Q: The target is the AMP-binding enzyme C-terminal domain-containing protein from unclassified Candidatus Hydrogenedentes.
Target sequence: MFKTGGENVFPCEIETVLEAHPAVLYSAVIAAPDNIYDEVAHAHVMVVPGAKVTVEELEAWCREHLASFRVPRILRIHPSLPLLASGKVDKLRLREMTEET
Starting binder, a minibinder: GPPIRIVEIEADDEEEGRRKAREIYEELKRKEPLVPYSFTIRFKGRKEPSLYVFKERNGKLTLVLVGN

Here is the predicted structure of the unmutated complex.
């Protein structure tokens, strides 16, 4: 959980909405610093190989299914995401990877 | 990244394709429960296969179309 403009944001609520999209295989939402809102959601998505989905389509999907303050500020599609042995996305490793680039 | 396995299926129609995919998925998931699977189903009389995945909705596992 983190706060965006004083509102509680739960990464799992956003991840559940993203993963309901047929083309989304894995997702991870992490908090990122913001000068105005303290922290904002950054969404990192891996799509099914061969899917023809765009970032814009997934952003529209989020706006359709989430309250506006929960919509990710940034959404990126990755060719792969780091996983833990449990099968969950390794958010610590993901943060390191995204900060390096 | 995670190793996805792509399963290729031939079927006469969607009902047969969905049935085959579910049978194969249940067997594979039992053996390797953490591996993600996608299904490329080629239907009789169609030139291009269709891409599917299983998604959980309301506690029910459903095969959903991703695209061609």
């Amino acid at each position: 959980m983190f706060k965006t403009g004083g509102e509680n944001v739960f990464p799992c609520e956003i991840e559940t909405v993203l993963e309901a999209h047929p083309a989304v295989l894995y997702s991870a939402v992490i908090a990122a610093p913001d000068n105005i809102y303290d922290e904002v959601a950054h969404a990192h998505v891996m799509v099914v190989p061969g899917a023809k989905v765009t970032v814009e389509e997934l952003e529209a999907w989020c706006r359709e299914h989430l309250a506006s303050f929960r919509v990710p500020r940034i959404l990126r599609i990755h060719p792969s995401l780091p996983l833990l042995a449990s099968g969950k996305v390794d958010k610590l490793r993901l943060r390191e990877m995204t900060e390096e680039t | 990244g995670p190793p996805i396995r792509i399963v290729e299926i031939e079927a006469d129609d969607e009902e047969e394709g969905r049935r085959k995919a579910r049978e194969i998925y249940e067997e594979l998931k039992r053996k390797e429960p953490l591996v993600p699977y996608s299904f490329t189903i080629r239907f009789k009389g169609r030139k291009e296969p269709s891409l599917y995945v299983f998604k959980e909705r309301n506690g029910k596992l459903t095969l959903v179309l991703v695209g061609n």
Every structure and every verdict on binding here is computed, not measured in an experiment. Take L51K on the binder. L51 is in the third strand, against the target's V48 and G50. Is the L51K variant predicted to bind the target worse?

A: Yes, worse, by prediction, so the starting design remains the parent. The model doesn't settle on a placement for K51 that can be trusted, so its new contacts can't be read. A likely reason is that lysine puts a positive charge where an uncharged leucine side chain had lain against V48.

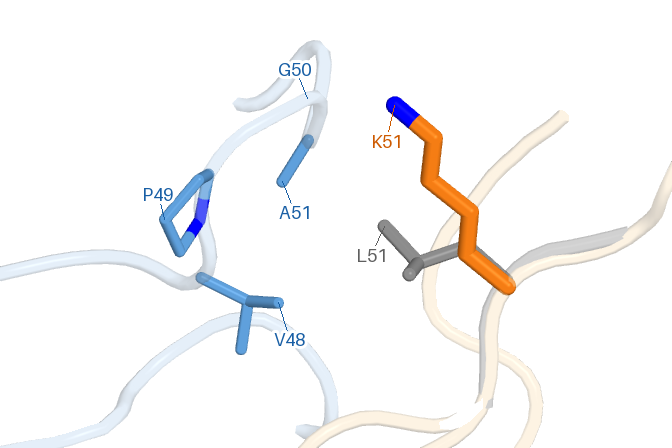
Close-up of L51K laid onto the earlier design's pose, near target residues V48, P49, G50 and A51, with the old side chain gray, the new one orange and the target blue. Each close-up shows one of several predicted models, with close polar atoms joined by dashes; the description keeps to bonds found in a majority of the models.

Q: L34 is in a loop of the binder and touches the target's S86. Suppose L34I were present. Would this binder be expected to become a poorer binder of the target?

A: Yes, a poorer one, according to the prediction, and the parent is unchanged. The placement of I34 is too uncertain to list contacts. Isoleucine is as greasy as leucine and the same size, so the difference probably lies in shape: isoleucine branches closer to the backbone.

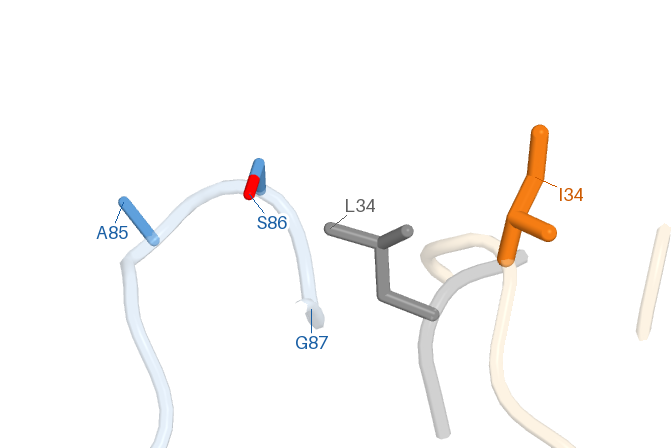
Close-up of L34I laid onto the earlier design's pose, with target residues A85, S86 and G87.

Q: P2, in the loop near the start of the binder, rests on the target's L83. Say we engineered P2V into the binder. Gain, loss, or no real change in predicted binding?

A: No real change is predicted, and the parent keeps P2. V2 still rests on the target's L83. Both side chains are small and nonpolar, which probably explains why one can stand in for the other.

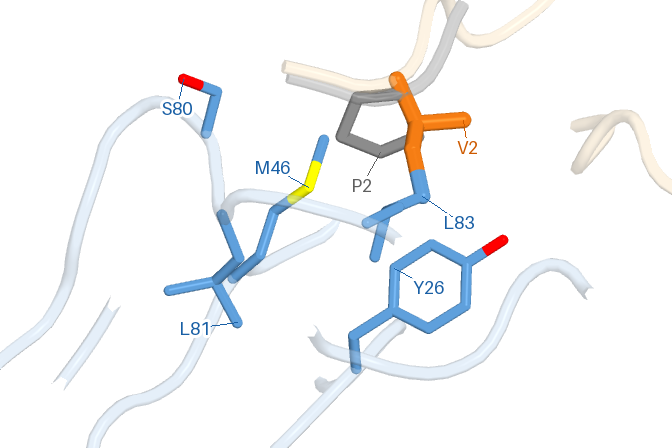
Close-up of P2V, with target residues Y26, M46, S80, L81 and L83.

Q: Back to L51, which lies against the target's V48 and G50. This time the substitution is L51M, which keeps the side chain uncharged. Would L51M disrupt predicted binding to the target?

A: Yes, the prediction is that binding is disrupted, and L51 stays in the parent. The model gives no dependable position for M51. Since methionine is nonpolar too, greasiness alone doesn't seem to be enough here. Its longer, unbranched shape may fill the space less well than leucine does.

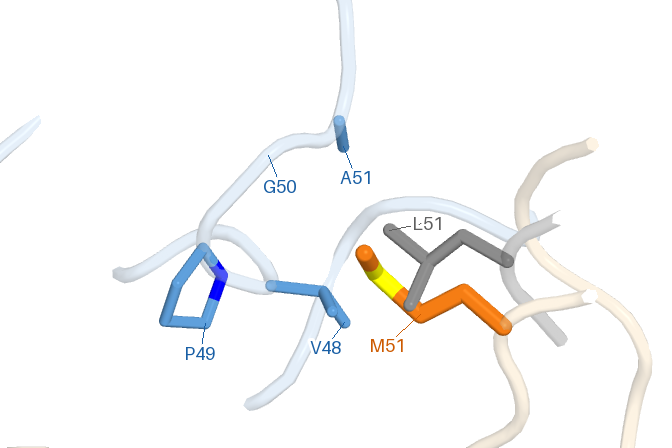
Close-up of L51M, with target residues V48, P49, G50 and A51.

Q: L65 is in the fourth strand, and its only contact with the target is a slight one with P22. If L65I were made, would predicted binding to the target suffer?

A: Yes, binding would be expected to suffer, and the design is not carried forward. No reliable contacts can be read for I65. With so little contact at this position to begin with, the interface doesn't explain the loss.

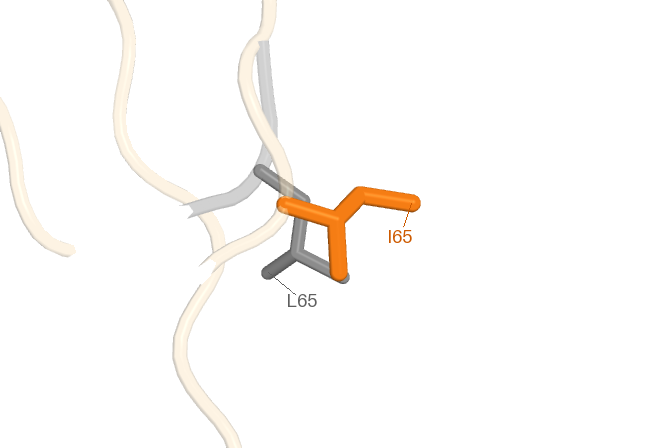
Close-up of L65I laid onto the earlier design's pose, with no target residue close enough to be drawn.

Q: V53 is in the third strand, against the target's V48. Quick sanity check on V53A: predicted gain, loss, or wash?

A: Gain, by prediction, and the V53A design becomes the parent. A53 still meets V48, but the whole pose shifts. P2 now reaches the target's S80, I6 reaches P49 and P36 reaches M46. In exchange, P36 leaves Y26, L51 leaves V48 and V66 leaves A51. The smaller alanine may let the binder settle differently, though the gain can't be pinned on any one of these contacts.

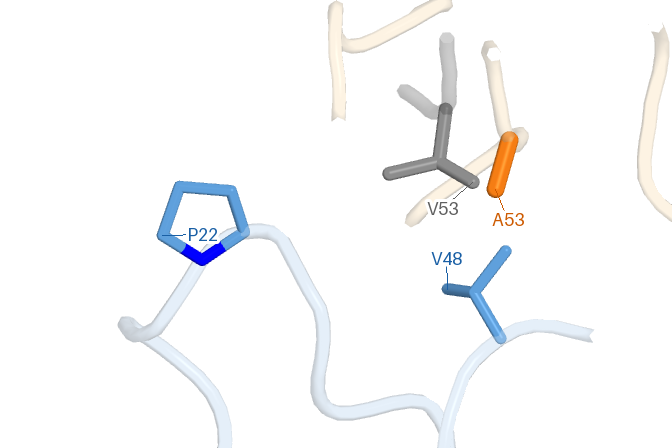
Close-up of V53A, with target residues P22 and V48.

Q: In this new parent, V66 of the fourth strand lies against the target's P22, A23 and V48. Is the V66L variant predicted to bind the target worse?

A: Yes, much worse, by prediction, so V66 stays. The model can't place L66 with any confidence. Leucine is nonpolar like valine but larger, which suggests that the space facing P22, A23 and V48 is tight.

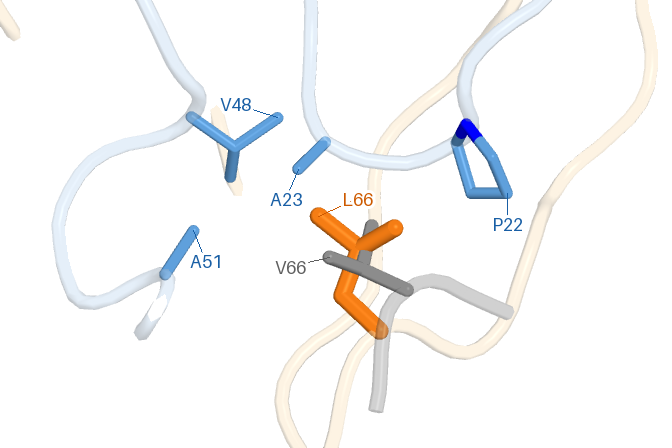
Close-up of V66L, with target residues P22, A23, V48 and A51.

Q: K31 is in the binder's helix and has no lasting contact with the target. Suppose K31R were present. Would this binder be expected to become a poorer binder of the target?

A: No, a better one, the prediction says, and K31R joins the parent. R31 has no lasting contact with the target either. Lysine and arginine are both positively charged, and nothing at the interface accounts for the improvement.

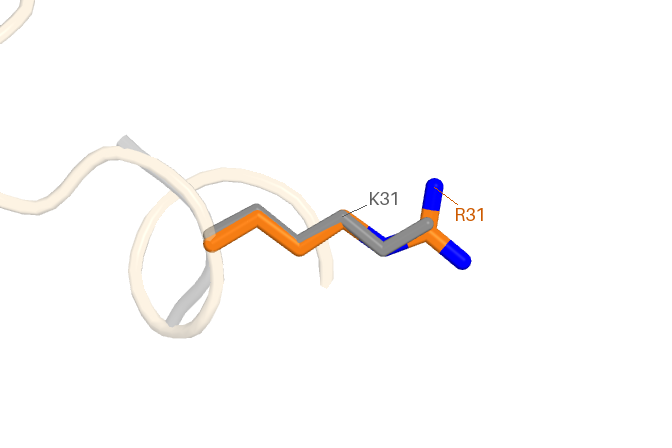
Close-up of K31R, with no target residue close enough to be drawn.

Q: G67, near the end of the fourth strand, has no side chain to offer and no steady contact with the target. Say we engineered G67Q into the binder. Gain, loss, or no real change in predicted binding?

A: Gain is predicted, and Q67 is carried forward in the parent. The glutamine side chain hydrogen-bonds to the backbone of the target's G50 and K52. That is a plausible source of the gain, since glycine has no polar side chain with which to make such bonds.

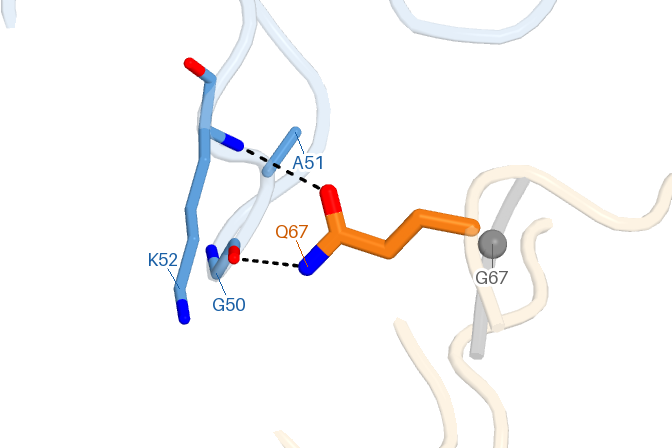
Close-up of G67Q, with target residues G50, A51 and K52.

Q: K55, in the third strand, uses its side chain to hydrogen-bond to the backbone of the target's E19, H21 and V24. Would K55R disrupt predicted binding to the target?

A: Yes, the prediction is that it does, and the parent keeps K55. R55 holds all three of those hydrogen bonds and adds one to the backbone of P22, so the contact list doesn't explain the loss. Arginine keeps the positive charge but is bulkier, and that bulk may carry a cost here.

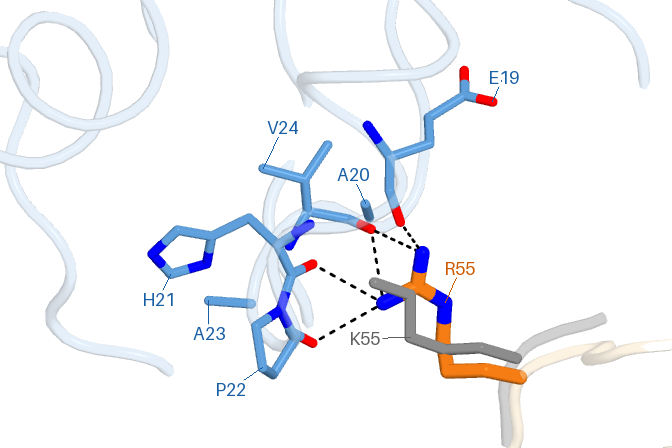
Close-up of K55R, with target residues E19, A20, H21, P22, A23 and V24.

Q: Q67 now hydrogen-bonds through its side chain to the backbone of the target's G50 and K52. If Q67W were made, would predicted binding to the target suffer?

A: Yes, and heavily, according to the prediction, so Q67 remains. W67 has no steady contact with the target, and both hydrogen bonds are gone. Tryptophan is large, aromatic and mostly nonpolar, probably a poor substitute for a side chain whose role here is polar.

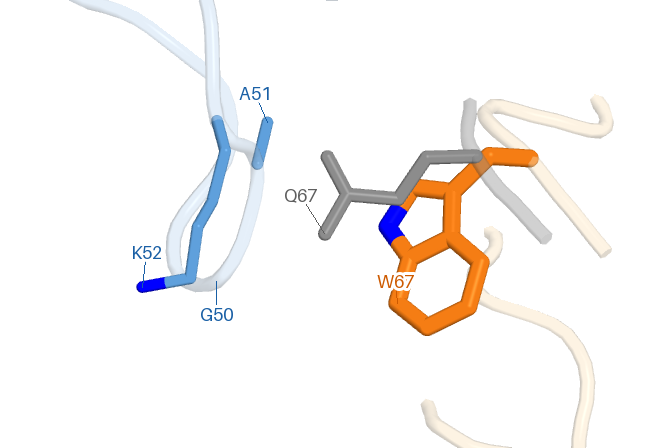
Close-up of Q67W, with target residues G50, A51 and K52.

Q: In the current parent, L34 makes only light contact with the target's L83, L84, A85 and G87. Quick sanity check on L34R: predicted gain, loss, or wash?

A: Loss, and a large one by prediction; the parent still has L34. R34 does press against the target's L84 and A85. Elsewhere, P2 gains a hydrogen bond from its own backbone to S80, P33 meets A85 and P36 meets Y26. But P36 loses P49, the S38 side chain loses its hydrogen bond to the backbone of P49, and V66 loses P22. A charged arginine is likely a poor match for this largely nonpolar patch.

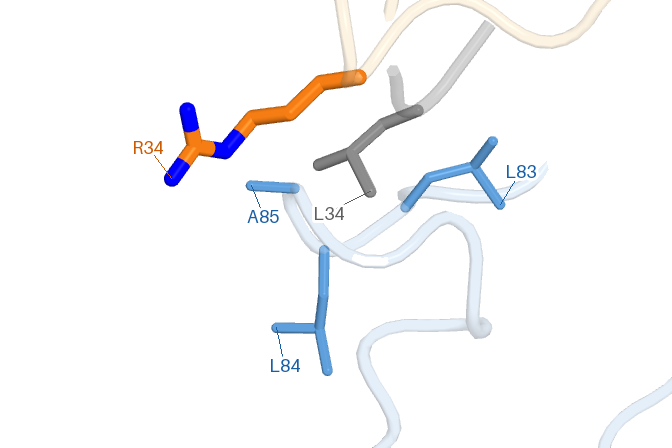
Close-up of L34R, with the old binder laid onto the new pose and target residues L83, L84 and A85.

Q: V66 still lies against the target's P22, A23 and V48. Isoleucine is only slightly larger than valine and branches the same way. Is the V66I variant predicted to bind the target worse?

A: Yes, worse, by prediction, and valine is kept. I66 touches the same three target residues, and K55 even gains contact with P22. The contacts therefore don't show what is lost. The extra carbon may simply be too much for a tight space.

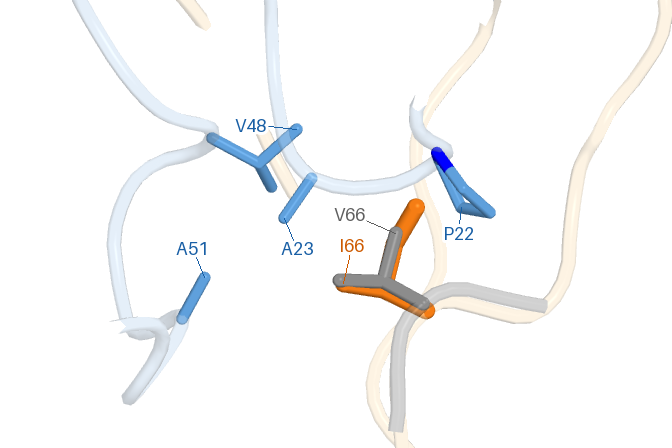
Close-up of V66I, with target residues P22, A23, V48 and A51.

Q: Now a small side chain at the same place, where V66 meets P22, A23 and V48 of the target. Suppose V66S were present. Would this binder be expected to become a poorer binder of the target?

A: Yes, a far poorer one, the prediction says, so the parent doesn't change. S66 has no placement firm enough to read. Serine is small enough to fit but polar, so it probably gives up the nonpolar contact that valine provides.

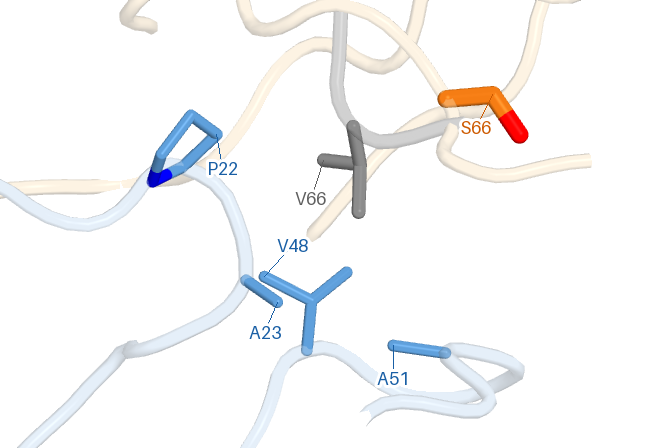
Close-up of V66S laid onto the earlier design's pose, with target residues P22, A23, V48 and A51.

Q: R5 is in the first strand and only grazes the target's P49. Say we engineered R5Q into the binder. Gain, loss, or no real change in predicted binding?

A: No real change is predicted, and R5 stays in the parent. Q5 sits more firmly against P49, yet that brings no visible benefit. The positive charge of arginine is apparently not needed here.

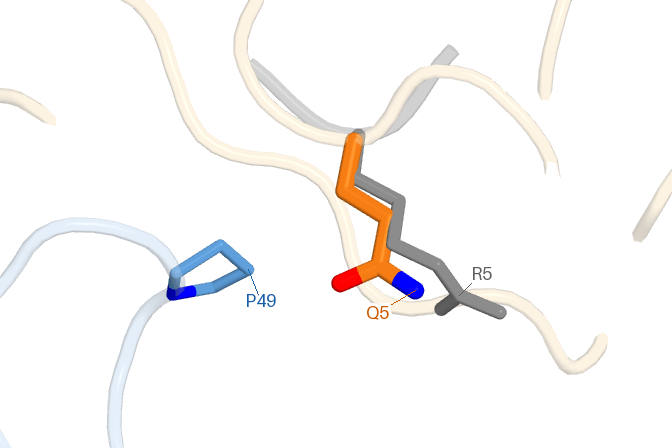
Close-up of R5Q, with target residue P49.

Q: I4 is in the loop ahead of the first strand and, in this parent, has no steady contact with the target. Would I4P disrupt predicted binding to the target?

A: No, the prediction is that it enhances binding, and P4 enters the parent. P4 rests on the target's P49. P36 gives up its own contact with P49, and Q67 loses its hydrogen bond to the backbone of G50, so the gain comes despite some losses. Proline is also stiffer than isoleucine, which may help hold the loop in place.

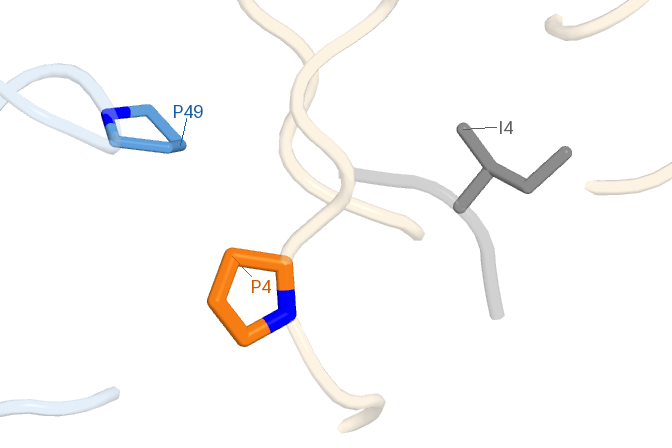
Close-up of I4P, with the old binder laid onto the new pose and target residue P49.

Q: V66 again, still against the target's P22, A23 and V48, now with the largest side chain of all. If V66W were made, would predicted binding to the target suffer?

A: Yes, it would be expected to suffer badly, and V66 stays in place. The model finds no trustworthy position for W66. Tryptophan is far bulkier than valine, and probably too big for the space.

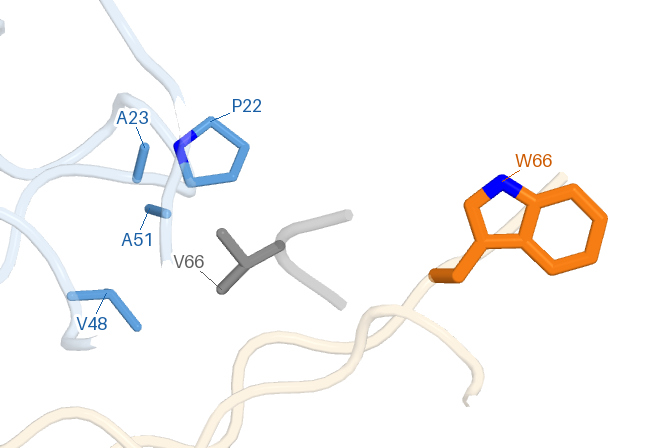
Close-up of V66W laid onto the earlier design's pose, with target residues P22, A23, V48 and A51.

Q: In this parent, L51 touches the target's V48, G50 and A51. Quick sanity check on L51F: predicted gain, loss, or wash?

A: Loss, again a large one by prediction, so L51 is retained. F51 keeps only G50 and drops V48 and A51. The flat, rigid aromatic ring probably can't follow the surface that leucine covers.

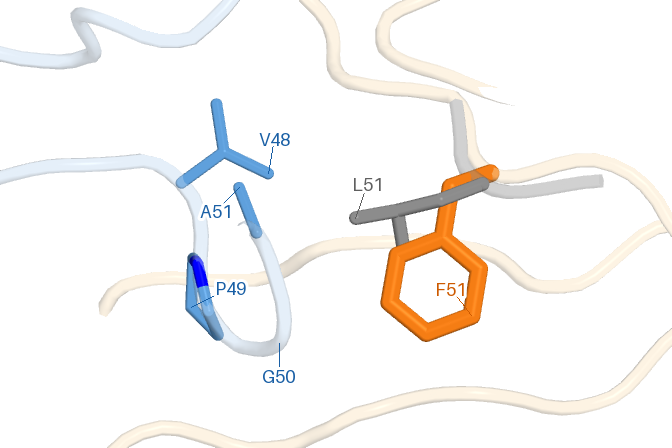
Close-up of L51F, with target residues V48, P49, G50 and A51.

Q: Q67 now rests on the target's A51 and hydrogen-bonds through its side chain to the backbone of K52. Is the Q67E variant predicted to bind the target worse?

A: No, about equally, by prediction, and the parent keeps Q67. E67 holds the contact with A51 and the hydrogen bond to the backbone of K52, and also lies against K52 itself. Glutamate is close to glutamine in size and can also hydrogen-bond, which probably explains the tie. Its negative charge near a lysine brings no clear extra benefit.

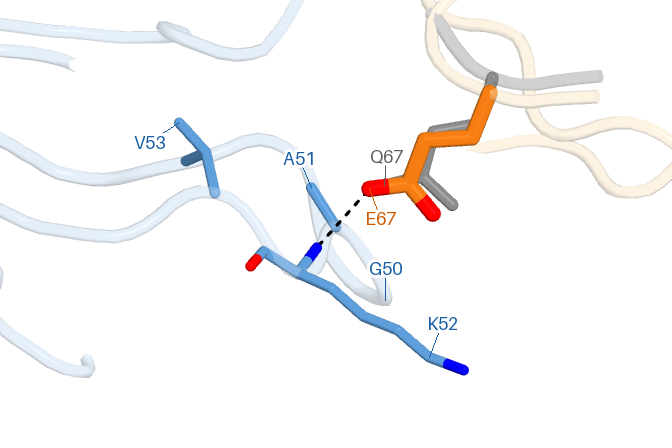
Close-up of Q67E, with target residues G50, A51, K52 and V53.

Q: Which design comes out best overall?

A: The one carrying V53A, K31R, G67Q and I4P together, predicted to be far better than the starting design.
Best design: GPPPRIVEIEADDEEEGRRKAREIYEELKRREPLVPYSFTIRFKGRKEPSLYAFKERNGKLTLVLVQN

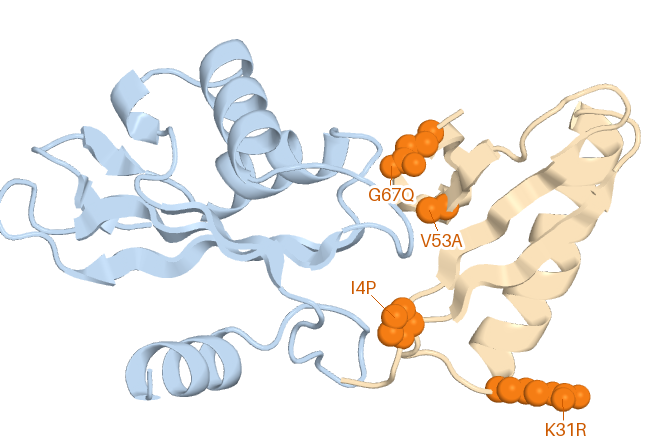
The whole final complex, target pale blue and binder pale orange, with the side chains that differ from the start as orange spheres.

Q: So what does this target want from a binder?

A: The predictions favor a mostly nonpolar face with a few well-placed polar side chains. At the center, V66 meets the target's P22, A23 and V48, and valine beats every alternative tried: leucine, isoleucine and tryptophan are larger, and serine is polar. L51 covers V48, G50 and A51, and leucine is favored there over lysine, methionine and phenylalanine. Position 53 favors alanine over valine, though that change also shifted the pose.

Around that core, the target's exposed backbone offers hydrogen bonds. K55 takes those of E19, H21, P22 and V24, and lysine is preferred to arginine. Position 67 favors glutamine over glycine, with glutamate about as good and tryptophan much worse. S38 also bonds to the backbone of P49, though no substitution tests it.

In the loops, leucine is favored at 34 over isoleucine and, by a wide margin, over arginine. Proline is favored at 4, where it rests on P49, while position 2 accepts proline or valine equally. Position 5 tolerates either arginine or glutamine.

The things to avoid are extra bulk or polarity at 66, charge or an aromatic ring at 51, and charge at 34. Two results call for caution: K31R helps and L65I hurts, yet the contacts explain neither, so distance from the target doesn't make a position neutral.